User: A tryptophan on a strand of the DUF1214 domain-containing protein marks the site where this 64-residue minibinder is modelled to sit. How do the two meet?

Target: MKTWHRFAACIALGLVGGAAFAVHQVRGDYADKQVHNGQWSANTDQGTASASALTRAKVALNGLLALPAKEAMYFITRTDSEGRPLEGRCTYTVTGGELDARWWSVTLYKGEGWLVKNAANRWSVAGNAPARDAQGNWSFTVSPNPTEGVWLPTGRTPHFDLTLRTYHPRGALLNDPANAKLPTVTREACA

Starting binder: MFEENFKKLGKDYIKYRKEGKNTYELNDKIGQEIKLAQQDPETYSDEEIEKAILEFIEEVKKNQ

Predicted starting complex, target first:
């Protein structure tokens, strides 16, 4: 088969879910087709078209926003860097260096792409928000309670996942995602 | 409200396109607003969300 990418018919449905808004592209349904990088998995998910009018509208929106498959690559983790599940009662520090992409963000979900409503109305941290040190390294906190600096609320959801979206990835991020330097998630405390 | 927030994001998106700025952060926010509305079916029907999306698409096309 020329490519699972030829499932462009499958992609037509997933335009909204697969490309726009840093949404995922093609996923082999099959774990063997995912790229793994430590705790992170590259998600190349490709939805199959539903007949629903809302789904079709979302697909059309994705096409308009011009997010072709190579414009975004994203990585998902459900664990901290020691392999422990991410729990909303705990506080974590996310730390990283330069990501070779024009723009990136980290979004917190409580599973199945569901956002966690919170009083701060904050669901993601954009790559330009945290301060950089002299080496270009950055960090931000993921926690149930407000903290100093850039902070992403967990809403105390029992478990969550983090999606790192990269737009216009280059270098290793694009060509060797299994070995690109991705952020570290360190559990600091649990209440 | 979803309708007001989504319309503002649409206006900002069109402005960024005209100014040659990248829209990646707006694309994230647009998706978040749609997802938040979908997560509140007591307030927003799928038909209302669809309508807002189609109106946004129409506005963007008019300004290309």
């Amino acid at each position: 088969m020329k490519t699972w990418h030829r499932f462009a018919a499958c992609i037509a449905l997933g335009l909204v879910g697969g490309a726009a808004f840093a949404v995922h592209q093609v996923r082999g349904d099959y774990a063997d087709k995912q790229v793994h990088n430590g705790q992170w998995s590259a998600n190349t998910d490709q939805g199959t078209a539903s007949a629903s009018a809302l789904t079709r509208a979302k697909v059309a929106l994705n096409g308009l926003l011009a997010l072709p498959a190579k414009e975004a690559m994203y990585f998902i983790t459900r664990t901290d860097s020691e392999g422990r599940p991410l729990e909303g009662r705990c506080t974590y520090t996310v730390t990283g260096g330069e990501l070779d992409a024009r723009w990136w963000s980290v979004t917190l979900y409580k599973g199945e792409g569901w956002l966690v409503k919170n009083a701060a109305n904050r669901w993601s941290v954009a790559g330009n928000a945290p301060a950089r040190d002299a080496q270009g390294n950055w960090s931000f906190t993921v926690s149930p309670n407000p903290t100093e600096g850039v902070w992403l609320p967990t809403g105390r959801t029992p478990h969550f996942d983090l999606t790192l979206r990269t737009y216009h990835p280059r270098g290793a991020l694009l060509n060797d995602p299994a070995n690109a330097k991705l952020p570290t998630v360190t559990r600091e405390a649990c209440a | 409200m979803f309708e007001e927030n989504f319309k503002k994001l649409g206006k900002d998106y069109i402005k960024y396109r005209k100014e040659g700025k990248n829209t990646y952060e707006l694309n994230d926010k647009i998706g978040q607003e749609i997802k938040l509305a979908q997560q509140d079916p007591e307030t927003y029907s799928d038909e209302e969300i669809e309508k807002a999306i189609l109106e946004f698409i129409e506005e963007v096309k008019k300004n290309q």

Expert: The structures and every shift in binding come from computation, not experiment. The binder's second helix runs from that tryptophan, target Trp103, to the target loop residues Leu115 and Trp123. Its third helix lies along a greasy helical stretch of the target, from Ala53 to Leu65.

User: The first candidate is Q32E/K35Q, in helix 2. Binder Gln32 rests on target Leu115 and Trp123 and hydrogen-bonds to Ser124, while binder Lys35 lies against target Gly113 and Leu115. What happens?

Expert: Predicted affinity increases, making this the incumbent, the design that further mutations build on. Glu32 keeps the same contacts, and Gln35 adds a hydrogen bond to the target's Gly113 backbone. That bond may help, but the two mutations aren't separated.

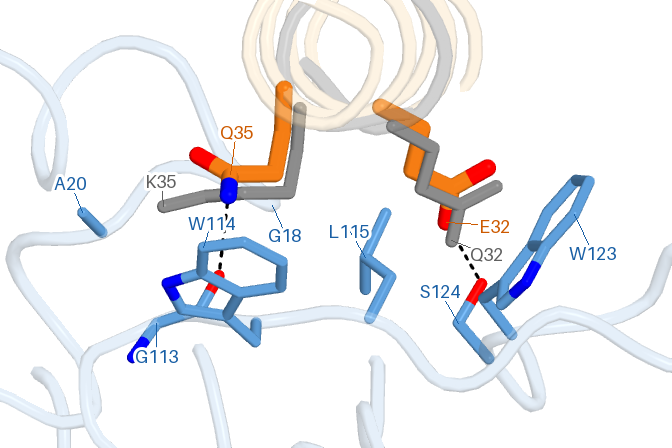
Q32E/K35Q near target Gly113, Leu115, Trp123 and Ser124, with old side chains gray, new ones orange and target residues blue. Each close-up shows one of several predicted models, with close polar atoms joined by dashes; the text goes by what most predictions agree on, which may be fewer bonds.

User: What about E25M/I53R? Binder Glu25 touches target Trp103, and Ile53, in helix 3, sits on target Ala57 and Leu61.

Expert: Computed binding is essentially unchanged, so the incumbent stays. Met25 still meets Trp103, while the binder shifts and Arg53 reaches target Leu64. The movement may let it accommodate a charge beside this nonpolar surface.

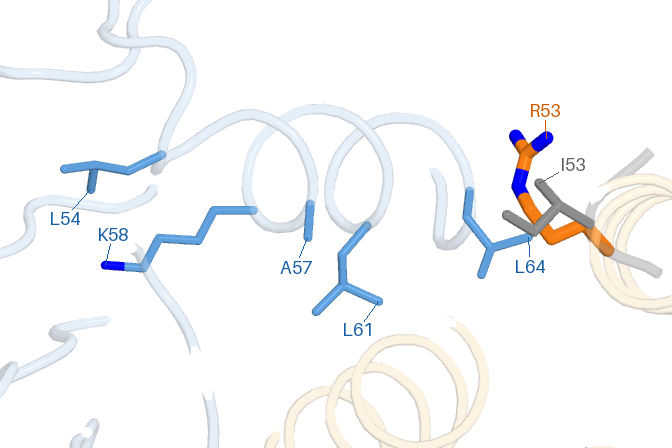
I53R with target Ala57, Leu61 and Leu64.

User: E32Q/Q39R restores the glutamine beside target Leu115, Trp123 and Ser124. It also replaces binder Gln39, which leans on target Trp114 and Leu115 and hydrogen-bonds to the latter's backbone.

Expert: Predicted affinity decreases sharply. The binder can't be placed reliably, so there are no new contacts to read. Since the starting design docks with Gln32, Arg39 is the likelier cause.

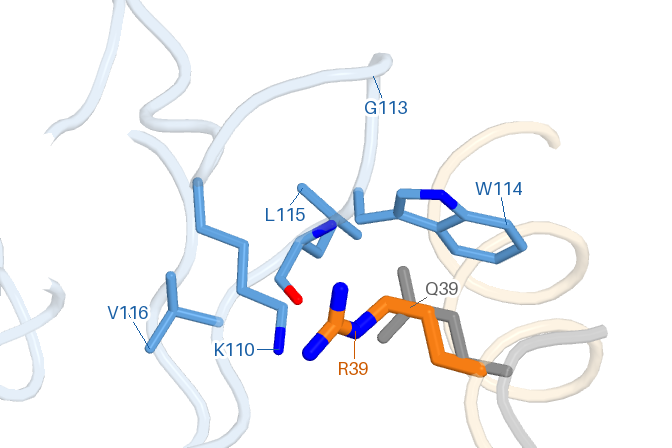
Q39R with target Trp114 and Leu115.

User: In D28S/D46M, the binder gives up Asp28, hydrogen-bonded to target Ser105 and Tyr167, and Asp46, which touches target Leu54. How does that fare?

Expert: Computed binding goes down. Ser28 only grazes target Ser105 and Arg165, and Met46 finds no lasting partner. Serine is probably too short to bridge to the strands, though either loss could matter.

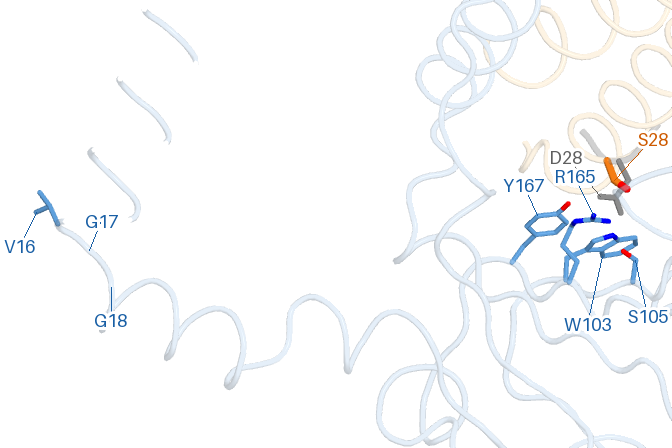
D28S with target Ser105, Arg165 and Tyr167.

User: And D28N alone, replacing that same partner of target Ser105 and Tyr167?

Expert: This lowers predicted affinity too. Asn28 touches target Trp103 and hydrogen-bonds to Ser124 and Arg165 instead. With size nearly constant, the result suggests that this polar patch, with its nearby arginine, prefers a carboxylate.

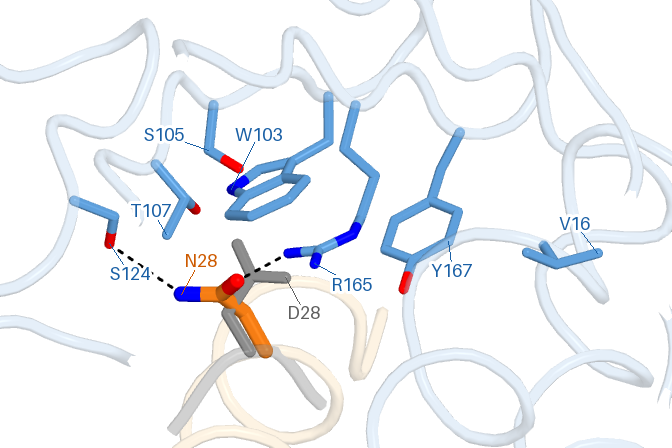
D28N with target Trp103, Ser105, Ser124 and Arg165.

User: L36I changes a helix 2 leucine nestled against target Leu115, Lys117 and Trp123. Does the isomer behave differently?

Expert: Yes, computed binding goes down. Ile36 has the same neighbors, so local contacts don't explain it. Farther off, binder Tyr24 loses target Ala69, and binder Asn27 loses its bond to the target's Leu65 backbone. Branching nearer the backbone may alter how the helix sits.

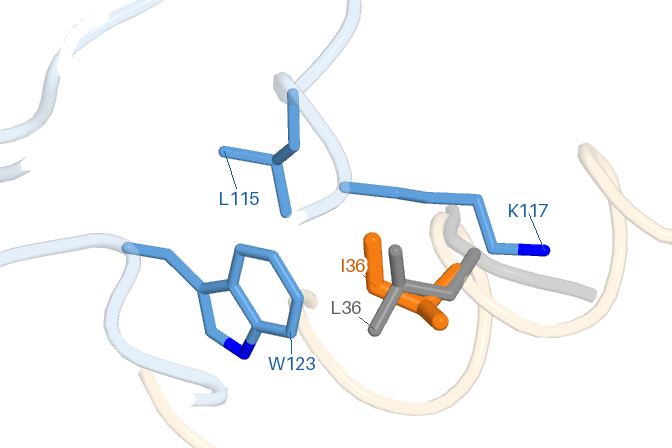
L36I with target Leu115, Lys117 and Trp123.

User: Take Q39F/E50D. Binder Gln39 holds the target's Trp114 and Leu115 loop, and binder Glu50 rests on target Ala53 and Leu54.

Expert: There is a large decrease in predicted affinity, and no dependable bound arrangement emerges. Phenylalanine can't reproduce glutamine's hydrogen bond, a plausible cause, although the shorter side chain at position 50 may contribute.

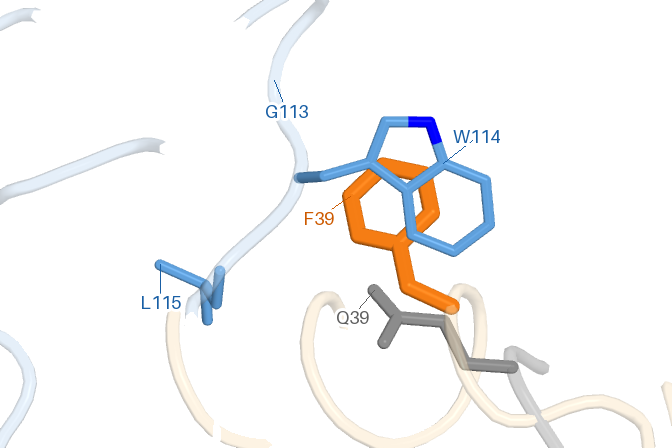
Q39F with target Gly113, Trp114 and Leu115.

User: What does G31L do? Binder Gly31, midway along helix 2, only brushes target Val16 and Gly17.

Expert: Computed binding goes up, and Leu31 joins the incumbent. It settles against target Leu65, while the hydrogen bond to target Tyr167 passes from binder Asp28 to Asn27. Leucine probably fills space that glycine leaves empty, and it generally favors a helix more.

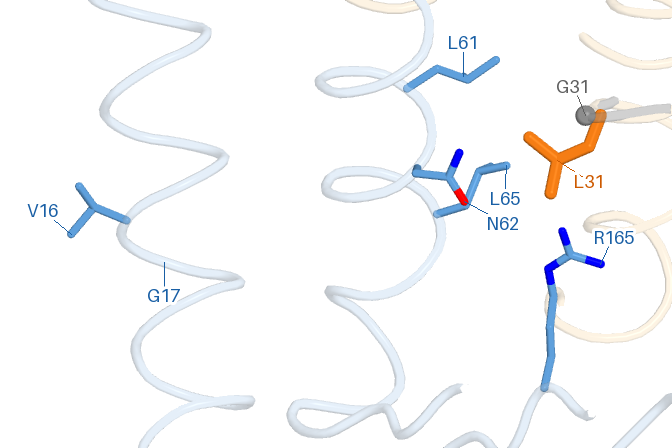
G31L with target Leu61, Asn62, Leu65 and Arg165.

User: D28L/Q39F puts hydrophobic groups where binder Asp28 bonds to target Ser105 and binder Gln39 to the target's Leu115 backbone. What follows?

Expert: Predicted affinity decreases steeply. Leu28 contacts target Trp103 and Ser124, and Phe39 spreads along the target loop from Trp114 to Lys117, but both hydrogen bonds are gone. The added packing apparently can't replace them, though each mutation's share is unknown.

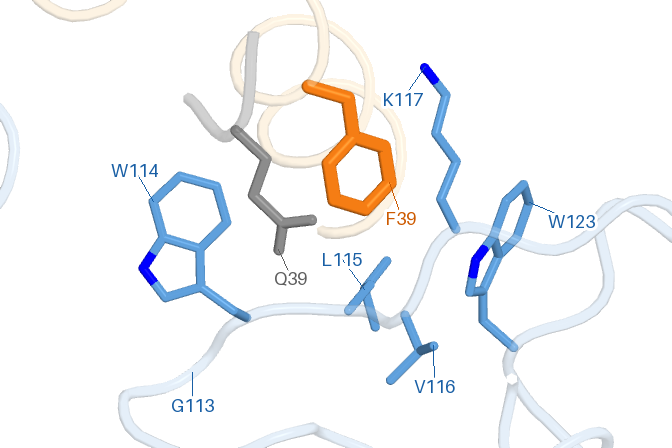
Q39F with target Trp114, Leu115, Val116 and Lys117.

User: K61L is near the end of helix 3, where binder Lys61 has no consistent contact with the target. Any effect?

Expert: Predicted affinity increases, so this candidate becomes the incumbent. Leu61 just skims target Leu64. Elsewhere, binder Gln35 gains a hydrogen bond to target Tyr109 and binder Tyr24 meets target His168, while some bonds to the target backbone disappear. Leucine may suit the greasy surroundings, but so light a touch explains little.

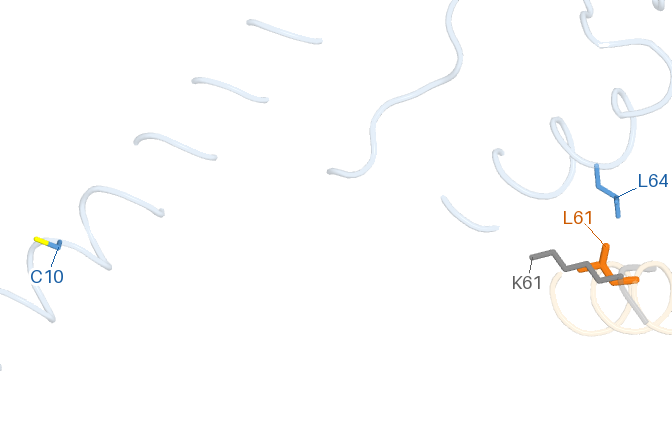
K61L with target Cys10 and Leu64.

User: Q39N keeps the amide but shortens the binder side chain that reaches target Trp114 and Leu115. How does it compare?

Expert: Computed binding goes down a long way. Asn39 still touches Trp114 but loses both the packing and the backbone bond with Leu115. This single mutation suggests that the amide needs glutamine's full reach.

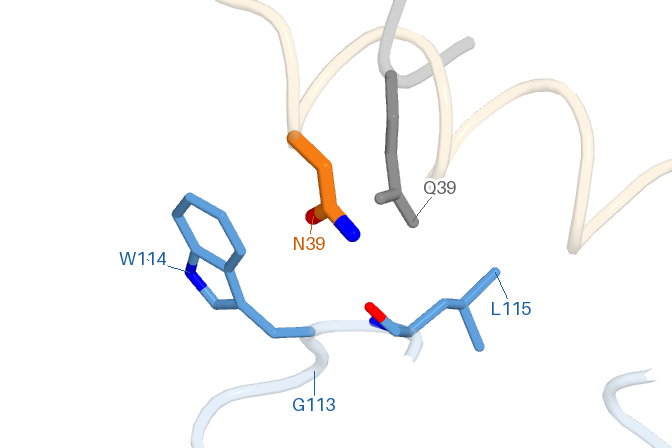
Q39N with target Gly113, Trp114 and Leu115.

User: Consider T23P/L36F. Binder Thr23, early in helix 2, has no regular target partner, and binder Leu36 now touches target Leu115 and Trp123.

Expert: The pair raises computed binding, and both enter the incumbent. Phe36 touches target Lys117 as well as those two, while Pro23 stays off the interface. Binder Tyr24 and Asn27 gain bonds to the target backbone at Leu67 and Leu65, respectively. The ring may cover its patch better, or proline may set the start of the helix; neither is tested alone.

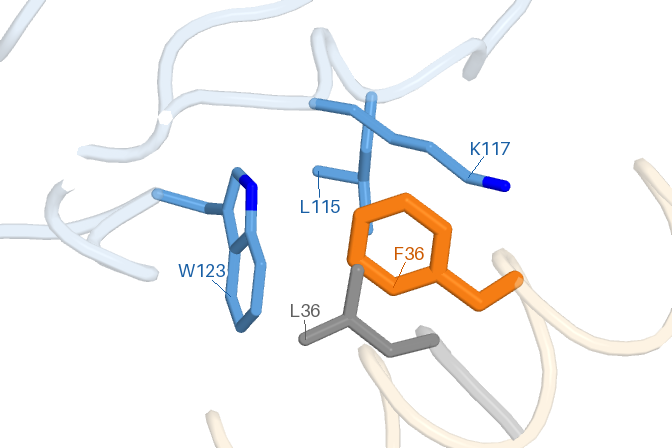
L36F with target Leu115, Lys117 and Trp123.

User: How about E50H/E58L in helix 3? Binder Glu50 lies on target Ala53 and Leu54, and binder Glu58 touches and hydrogen-bonds to target Trp4.

Expert: Predicted affinity decreases. Neither new side chain keeps a stable hold on the target, so the helix seems to lose support at two points, either of which might be responsible.

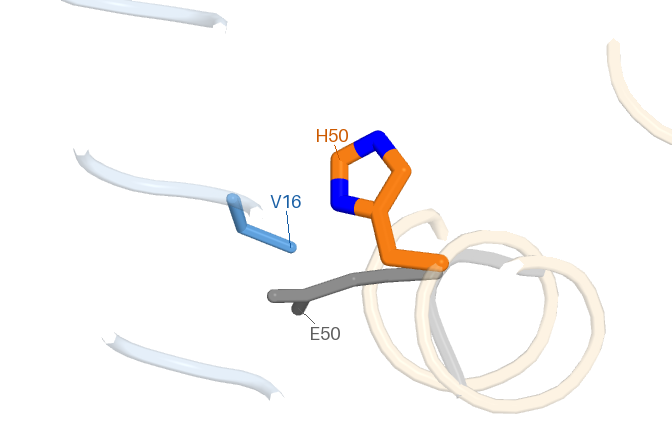
E50H with target Val16, the old binder overlaid on the new pose.

User: N27Y replaces binder Asn27, which sits against target Leu65 and Tyr167 and bonds to the Leu65 backbone. What is the result?

Expert: Computed binding goes down heavily. Tyr27 keeps those contacts and adds target Leu67, but binder Tyr24 loses its bonds to the target backbone at Ala66 and Leu67. The larger ring probably crowds its neighbor out of position.

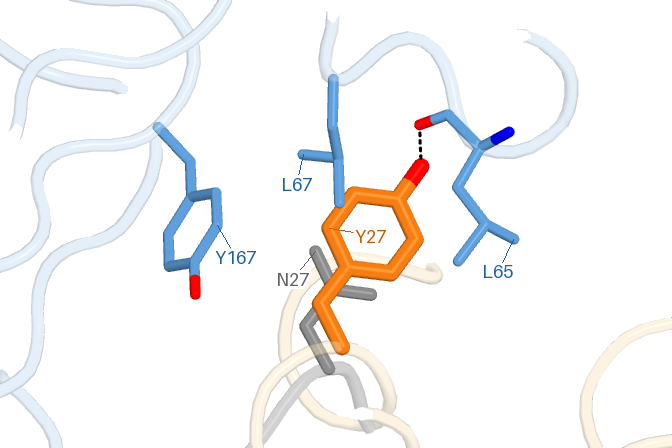
N27Y with target Leu65, Leu67 and Tyr167.

User: And I49R/I53K? Binder Ile49 contacts target Leu54, and binder Ile53 contacts target Ala57 and Leu61.

Expert: Predicted affinity decreases greatly, with no trustworthy placement of the binder. Two positive charges likely suit this nonpolar face poorly, especially near target Lys58. Arginine at position 53 is tolerated in E25M/I53R, so charge there is not a sufficient explanation.

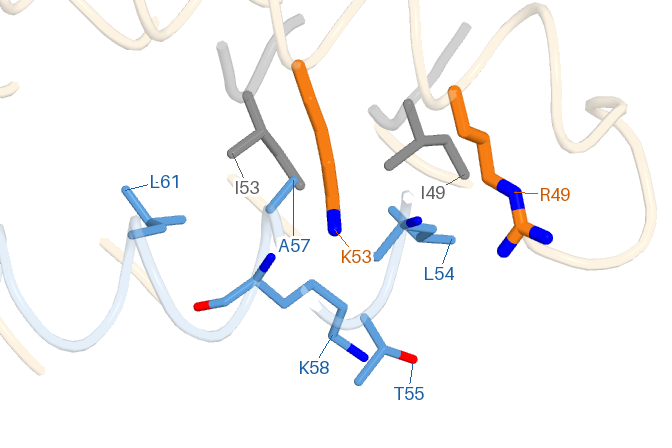
I49R/I53K overlaid on the earlier design's pose, with target Leu54, Ala57, Lys58 and Leu61.

User: Which design comes out best overall?

Expert: The incumbent carrying T23P/G31L/Q32E/K35Q/L36F/K61L. Its predicted affinity is far above the starting design's, and its interface is modelled with confidence. In that model, binder Leu31 also touches target Arg165, and binder Leu61 rests on target Leu15.

Final binder: MFEENFKKLGKDYIKYRKEGKNPYELNDKILEEIQFAQQDPETYSDEEIEKAILEFIEEVLKNQ

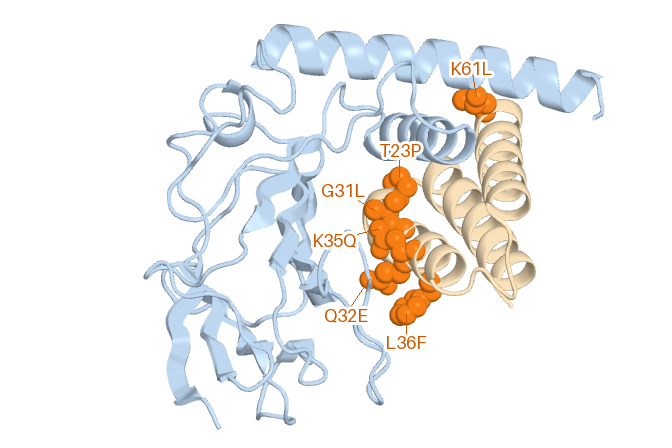
The whole final complex, with the target pale blue, the binder pale orange and side chains that differ from the start as orange spheres.

User: So what does this target want from a binder?

Expert: The predictions favor a second helix with precisely sized polar side chains: Gln39 reaching the target's Leu115 backbone, Asp28 facing target Ser105, and a compact Asn27 leaving room for Tyr24 against target Ala66, Leu67 and Trp103. Among these, they favor leucine at binder position 31, against target Leu65. Phe36 over target Leu115 and Trp123 also belongs to the best design, as do Glu32 and Gln35, though each is supported only as part of a pair.

On helix 3, they favor nonpolar side chains at binder positions 49 and 61, with Ile53, Phe56, Ile57 and Val60 covering the target's leucine-rich helical face, and Glu50 and Glu58 retained alongside. Apart from position 61, that evidence comes from paired mutations or contacts alone. They disfavor shortening or replacing Gln39, removing the carboxylate at 28, a bulky ring at 27, isoleucine at 36, and positive charges at 49 and 53 together.